User: The target is a DUF2284 domain-containing protein from Bacteria, and the chain shown may be only one domain of it. The binder is a 112-residue nanobody. Numbering simply runs along each chain as shown, not by an antibody scheme.
Target sequence: MAKIVKVKVSSEVLLQDMEKFRQRAIEIGATDAKIITTDMVIIDERVRAKCTYPKCDFYGTNANCPPHAMDLDQVRKLVESYRYAIFTMLRCGTREIIKETNQVQAKNYEIVGRLEAEAFYEGYHLALAFGGGPCKQLWCPDQDCAVLQGHSCRVRLKSRSSMEGEGMDAFSMAINAGWEIYPIGTNMDPKEAPYGTKLGIVFIY
Starting nanobody: EVQLVESGGGLVQAGGSLRLSCVASGIDIENIPMAWYRQPPGNERDWVATITNKRIDYADSVKGRFTVSRDNAKNTLYLQMNSLEPEDTATYYCWDINNSIWGQGTLVTVSS

Computed backbone of the complex, before any changes:
Amino acid sequence: MAKIVKVKVSSEVLLQDMEKFRQRAIEIGATDAKIITTDMVIIDERVRAKCTYPKCDFYGTNANCPPHAMDLDQVRKLVESYRYAIFTMLRCGTREIIKETNQVQAKNYEIVGRLEAEAFYEGYHLALAFGGGPCKQLWCPDQDCAVLQGHSCRVRLKSRSSMEGEGMDAFSMAINAGWEIYPIGTNMDPKEAPYGTKLGIVFIY
Amino acid sequence: EVQLVESGGGLVQAGGSLRLSCVASGIDIENIPMAWYRQPPGNERDWVATITNKRIDYADSVKGRFTVSRDNAKNTLYLQMNSLEPEDTATYYCWDINNSIWGQGTLVTVSS
């Protein structure tokens, strides 16, 4: 049942709800989840630069990747407009991340997308989720991006921008959160890392 | 192995003061969100205060009497409690909001 919109919420109610959302992220499928304040979000030009040098296969192909992603100063203003977010971690086998990337990415997007929706119906009408990896790879690999053609997104309930696509240094944020992060390359021997990790974030209030 | 250990509780007469300490190990508290809660005998845990980098918020029942602070060099969170009332009697807990870790608590008893 939808709750009345929480335009003003007491610190006590907000903190109670944030803990519920943290636990809920784990129930949905996250390996771990943490309540963070928005000053813990790292926006870094070097993250954006990695989409360009060398140019990523998804550059320019969809509304959620550069050059169509938000300007980093706008991302900073967006982040500063919130107080709390849920930062999610999904641990996966290294082989899964290398060999079954779409399946892992879809699960990661499901976690943040469901959490955003649940927060919205709890009365947090500006809840906003970010996942990892390009949405085009997952839902529109054989189709031009409808948003870039001037139409509504074909998968607007599922599709989200990525943390990295918007310039968030998700790996540094995860290390600061106390999680172990191992870089995983597409040609990597799976035995060279104990596991891989997908990250997401849901800004709540 | 994050651990929080509260201390400084005890028996105090109404109108008195106490300072509680929450010493952290396994984490650096400097920039993380933390909170104080209390559990009166036979009741649920109640929120007391929250500290983040940007703000400190207090429950209405303690505002003006309680002050939260932290000493980053000692990795310690403090709760200064003034003008204590019998209704402040509770076990006080600190909470690492970020890691969802609670301390074991320290008992404060305020006699009338």
Which part of the target does the nanobody face?

Advisor: The modelled site combines helix and strand. Helical residues include Ser11, Glu12, Leu15, Glu19, Arg22, Asp39, Met40 and Ala177; strand residues include Lys34, Ile35, Ile36, Thr37, Arg83 and Tyr84. It is a mixed surface, with greasy patches beside charges of both signs. Everything here, structures and outcomes alike, is computed from a model's own scoring of the interface; nothing has been measured. The starting nanobody is the first incumbent, and an edit is carried forward only if its variant is predicted to do better.

User: Take glutamate 30 to lysine, in CDR1. Is this variant predicted to bind the target more strongly?

Advisor: No, it is predicted to bind far more weakly, so the incumbent stays. Glu30 has no steady contact with the target, and with Lys30 the model finds no binding pose it trusts. The edit reverses a charge, but the contacts don't explain so large a drop.

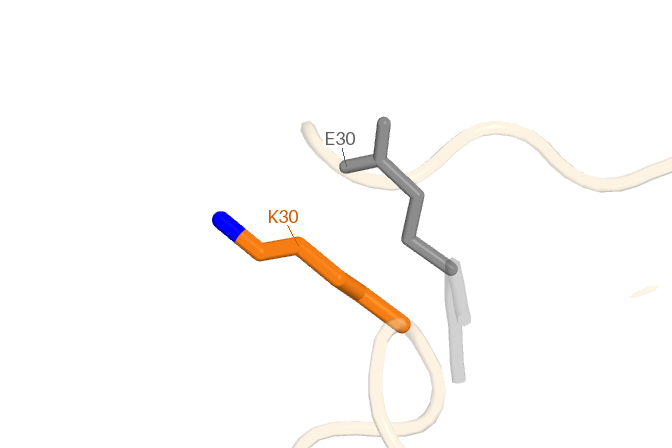
Glutamate 30 to lysine, with the old side chain in gray and the new one in orange; no target residue, which would be blue, is close enough to be drawn. The close-ups each come from a single predicted structure, whose polar contacts are dashed; some don't hold up in repeat predictions, and the text doesn't count them.

User: Is serine 100 to threonine, in CDR3, tolerated without loss of predicted affinity?

Advisor: No, a large loss is predicted, and the incumbent is unchanged. Ser100 hydrogen-bonds to the target's Arg22. Threonine keeps the hydroxyl but adds a methyl group, and the model no longer settles on a reliable pose. Perhaps there is little spare room here.

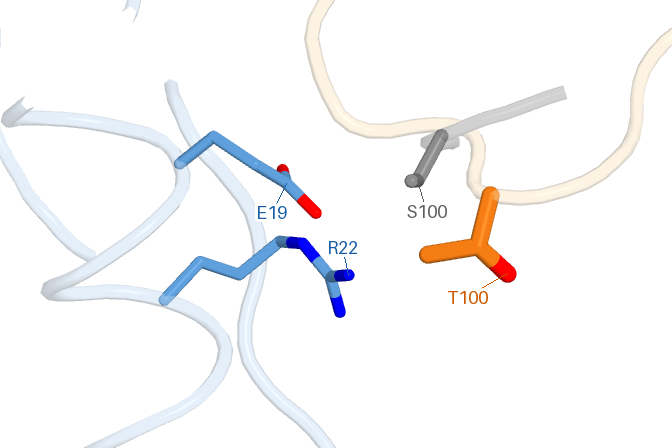
Serine 100 to threonine, laid onto the earlier design's pose, near target residues Glu19 and Arg22.

User: Evaluate the effect of asparagine 98 to glutamate, also in CDR3, on the binder's predicted affinity.

Advisor: Predicted affinity increases, and this variant becomes the incumbent. Asn98 hydrogen-bonds through its side chain to the backbone of the target's Ile35. Glu98 gives that up and rests against Lys34 instead, while Pro33 in the binder loses its packing on Met40. A likely reason for the net gain is attraction between the acidic side chain and the lysine.

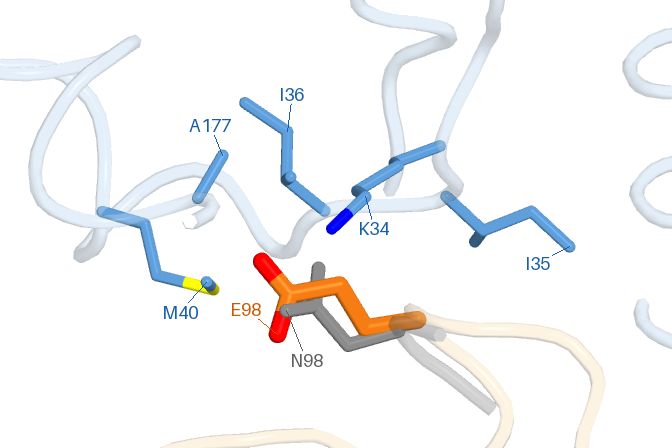
Asparagine 98 to glutamate, with target residues Lys34, Ile35, Ile36, Met40 and Ala177.

User: Next come three edits together: lysine 54 to arginine and arginine 55 to aspartate in CDR2, and serine 100 to tyrosine in CDR3. Does this variant lose predicted affinity for the target?

Advisor: Yes, a great deal of it, and the incumbent holds. Lys54 only grazes the target's Thr38 and Asp39. Arg55 packs on Arg83 despite the like charge, and Ser100 hydrogen-bonds to Glu19 and Arg22. No dependable pose emerges for the triple variant. Tyrosine's bulk at position 100 is a plausible problem, but nothing here separates the three edits.

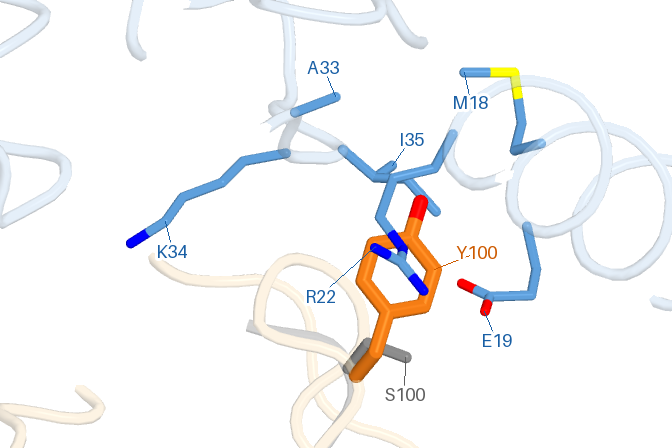
Serine 100 to tyrosine, laid onto the earlier design's pose, near target residues Met18, Glu19, Arg22, Ala33, Lys34 and Ile35.

User: Verdict on asparagine 53 to tryptophan, in CDR2?

Advisor: Strongly detrimental, by prediction; the incumbent remains. Asn53 is a small polar residue that hydrogen-bonds to the target's Asp39. Trp53 leaves the model without a convincing pose, probably because so large an aromatic side chain is hard to fit in asparagine's place.

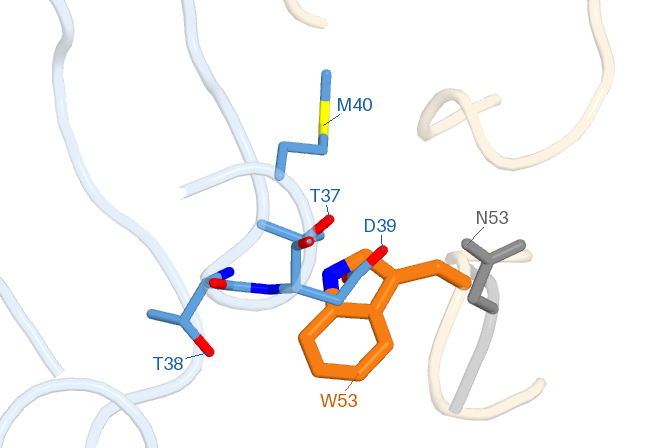
Asparagine 53 to tryptophan, laid onto the earlier design's pose, near target residues Thr37, Thr38, Asp39 and Met40.

User: Another set of three: aspartate 28 to threonine in CDR1, with threonine 50 to valine and aspartate 57 to glutamate in CDR2. Is this variant predicted to bind more strongly?

Advisor: Yes, stronger binding is predicted, and all three edits pass into the incumbent. Position 28 has no steady target contact before or after. Thr50 makes only slight contact with Leu15 and Tyr84, whereas Val50 packs on Leu15. Glu57 preserves what Asp57 does, a hydrogen bond to Ser11 and a salt bridge with Arg83. The firmer contact at position 50 may help, but the gain belongs to the set.

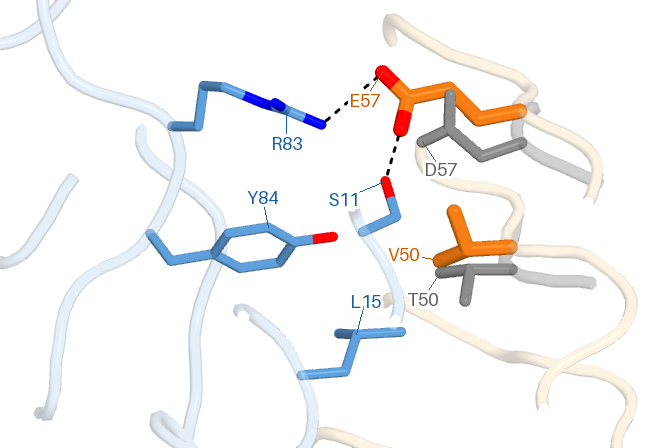
Threonine 50 to valine and aspartate 57 to glutamate, with target residues Ser11, Leu15, Arg83 and Tyr84.

User: Are asparagine 31 to threonine in CDR1, and isoleucine 97 to lysine with glutamate 98 to tyrosine in CDR3, tolerated together without loss of predicted affinity?

Advisor: No, the predicted loss is large, and none of the three is kept. Asn31 lightly touches Thr37, Asp39 and Met40; Ile97 packs on Leu15 and Ile35; Glu98 lies against Lys34. The variant yields no trustworthy pose. Putting a charged lysine where isoleucine meets two greasy target residues is a likely liability, though the edits were not tested apart.

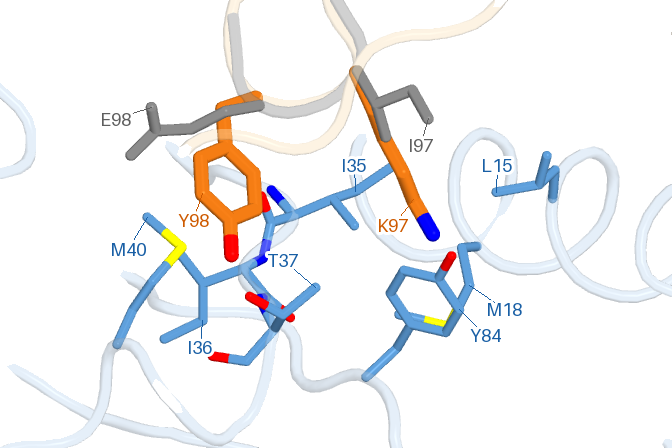
Isoleucine 97 to lysine and glutamate 98 to tyrosine, laid onto the earlier design's pose, near target residues Leu15, Met18, Ile35, Ile36, Thr37, Met40 and Tyr84.

User: Evaluate the effect of glutamate 98 to histidine alone on predicted affinity.

Advisor: Predicted affinity increases, and His98 enters the incumbent. Glu98 packs on Lys34 only. His98 packs on Lys34, Met40 and Ala177, and its side chain hydrogen-bonds to the backbone of Ile35. Ser100 loses its hydrogen bond to Glu19 along the way. The improvement probably reflects a ring that offers both a flat packing surface and a polar edge.

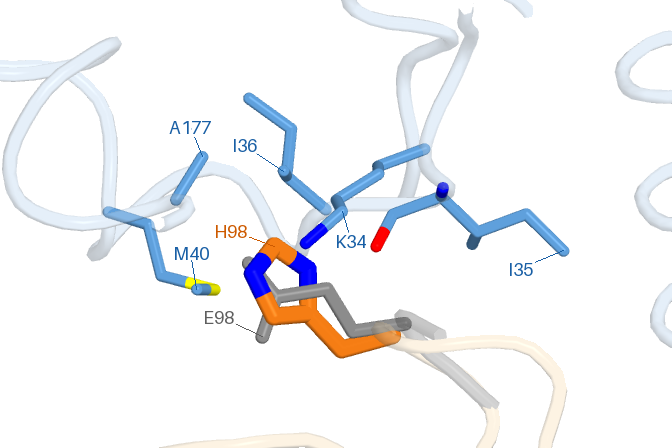
Glutamate 98 to histidine, with target residues Lys34, Ile35, Ile36, Met40 and Ala177.

User: Does the asparagine 99 to lysine variant, changed in CDR3, lose predicted affinity?

Advisor: Yes, heavily, and the incumbent keeps Asn99. That asparagine hydrogen-bonds to the target's Lys34. With Lys99 the model commits to no pose, and repulsion between two lysines is the likeliest reason.

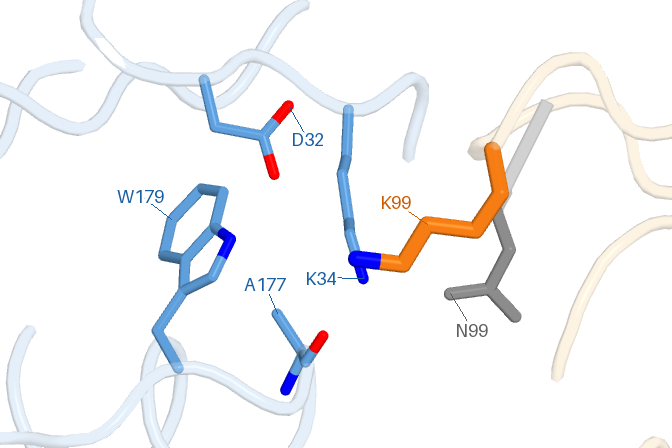
Asparagine 99 to lysine, laid onto the earlier design's pose, near target residues Asp32, Lys34, Ala177 and Trp179.

User: Verdict on isoleucine 32 to valine and proline 33 to tyrosine in CDR1, combined with serine 100 to glycine in CDR3?

Advisor: Markedly detrimental as a set, according to the model, so the incumbent stands. Ile32 has slight contact with Met40, Pro33 packs on Thr37, and Ser100 both packs on and hydrogen-bonds to Arg22. The variant has no pose to rely on. Glycine cannot supply serine's side-chain hydrogen bond, which may contribute, but the blame can't be divided.

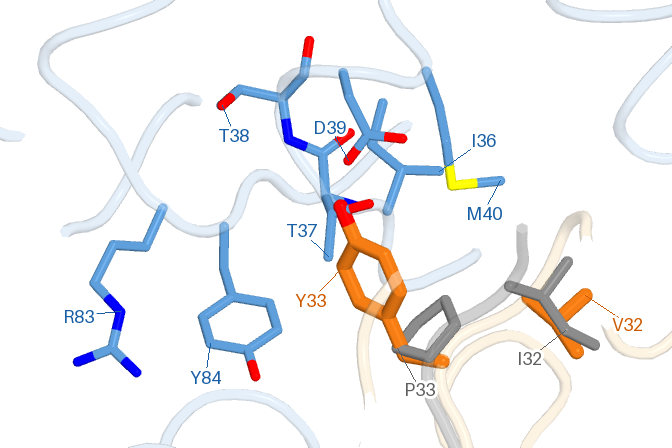
Isoleucine 32 to valine and proline 33 to tyrosine, laid onto the earlier design's pose, near target residues Ile36, Thr37, Thr38, Asp39, Met40, Arg83 and Tyr84.

User: Is the valine 50 to isoleucine variant, changed in CDR2, predicted to bind more strongly?

Advisor: No, weaker binding is predicted, though without the collapse of the pose seen in some other variants. The incumbent keeps Val50. Both side chains pack on Leu15, so the listed contacts don't account for the drop; isoleucine's extra bulk may simply fit less well.

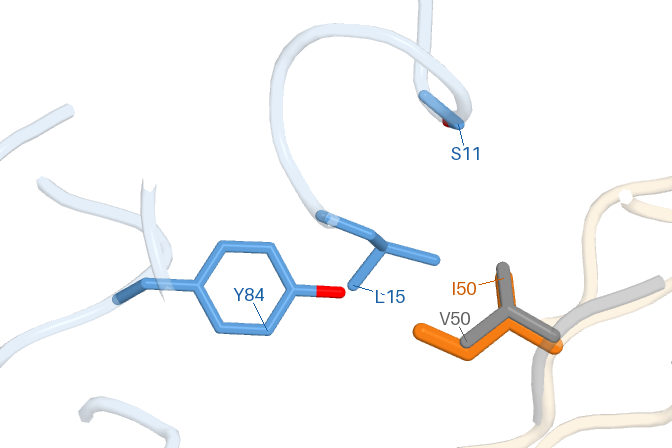
Valine 50 to isoleucine, with target residues Ser11, Leu15 and Tyr84.

User: Is proline 33 to glutamine, in CDR1, tolerated without loss of predicted affinity?

Advisor: No, a large loss is predicted, and Pro33 stays. It packs on the target's Thr37, while Gln33 leaves no pose worth trusting. The edit trades a compact, nonpolar ring for a longer, flexible polar chain, which may be what the site resists.

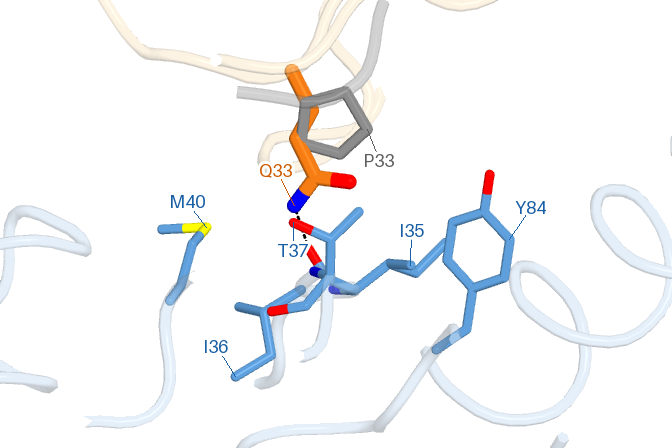
Proline 33 to glutamine, with target residues Ile35, Ile36, Thr37, Met40 and Tyr84.

User: Evaluate the effect of valine 50 to asparagine on predicted affinity.

Advisor: No discernible effect is predicted, and the incumbent is retained. Asn50 packs on Leu15 just as Val50 does. The two are similar in size, which may explain why the change in polarity matters little.

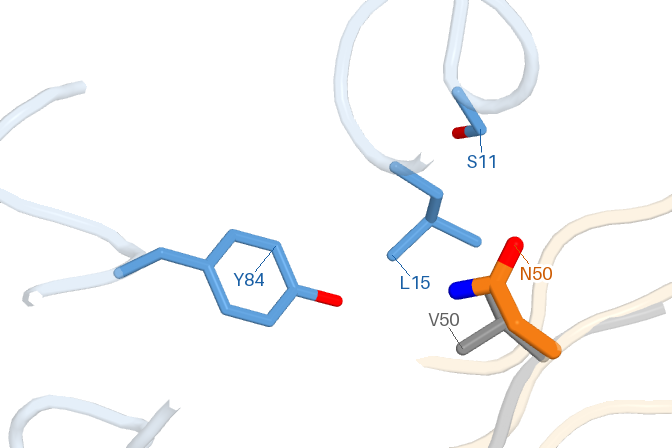
Valine 50 to asparagine, with target residues Ser11, Leu15 and Tyr84.

User: Does asparagine 53 to valine, in CDR2, cost predicted affinity?

Advisor: No, predicted affinity is preserved, but with no gain the incumbent keeps Asn53. Asn53 hydrogen-bonds to Asp39 and packs on it; Val53 retains only the packing. That hydrogen bond therefore seems to add little, at least in the model.

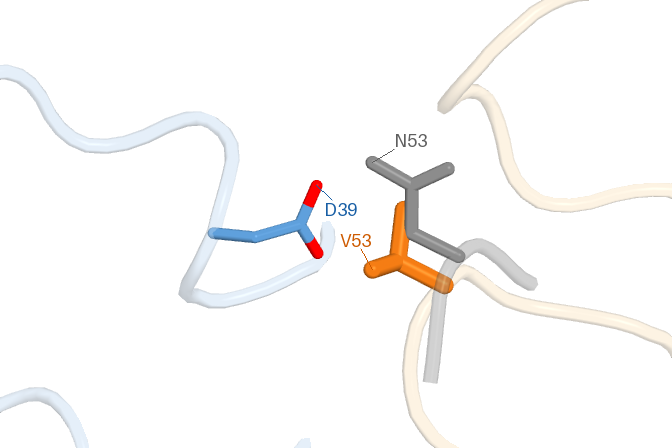
Asparagine 53 to valine, with target residue Asp39.

User: Verdict on asparagine 31 to valine in CDR1, with isoleucine 97 to valine and serine 100 to isoleucine in CDR3?

Advisor: Strongly detrimental in combination, the model predicts, and the incumbent is unchanged. Asn31 brushes Thr37, Asp39 and Met40, Ile97 packs on Leu15 and Ile35, and Ser100 engages Arg22 by packing and a hydrogen bond. Again there is no credible pose. Isoleucine 100 cannot make serine's side-chain hydrogen bond, a possible factor, but the edits are not separated.

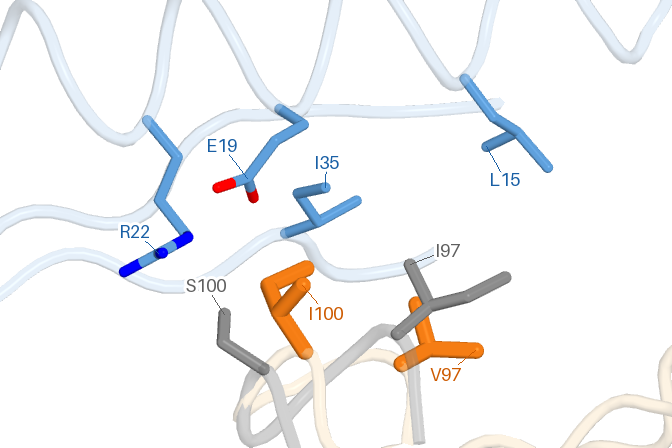
Isoleucine 97 to valine and serine 100 to isoleucine, laid onto the earlier design's pose, near target residues Leu15, Glu19, Arg22 and Ile35.

User: Which design is the overall best, and what does this target want from a binder?

Advisor: The best is the variant that brought in His98. It differs from the start by Thr28, Val50, Glu57 and His98, and is predicted to bind far better, with a confident modelled interface.
Final nanobody: EVQLVESGGGLVQAGGSLRLSCVASGITIENIPMAWYRQPPGNERDWVAVITNKRIEYADSVKGRFTVSRDNAKNTLYLQMNSLEPEDTATYYCWDIHNSIWGQGTLVTVSS

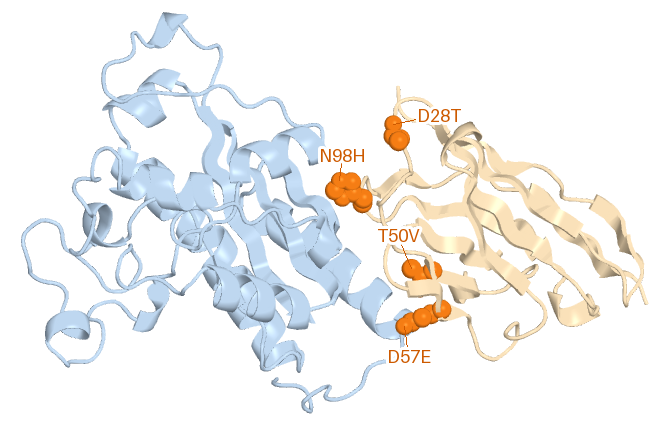
The whole final complex, with the target in pale blue, the binder in pale orange, and the side chains that differ from the start as orange spheres.

The predictions favor a CDR3 that is matched closely to the target. At position 98, histidine does better than glutamate, and glutamate better than asparagine; tyrosine failed only in company. Position 99 favors a neutral asparagine beside Lys34, not another lysine. Position 100 favors serine next to Arg22: threonine alone is costly, and the sets containing tyrosine, glycine or isoleucine all fail. Isoleucine 97 suits the greasy pair Leu15 and Ile35, though its replacements were never tested alone.

In CDR2, an acidic residue at 57 can pair with Arg83, and both aspartate and glutamate do so. Position 53 accepts asparagine or valine against Asp39 but not tryptophan. Position 50 takes valine or asparagine, with isoleucine less favorable. In CDR1, Pro33 is best kept against Thr37, and Glu30 should not become lysine, even though the contacts don't show why. Trp47, on Ser11 and Glu12, and Trp95, on Glu19, also contribute to the modelled interface, but neither was varied, so their importance remains open.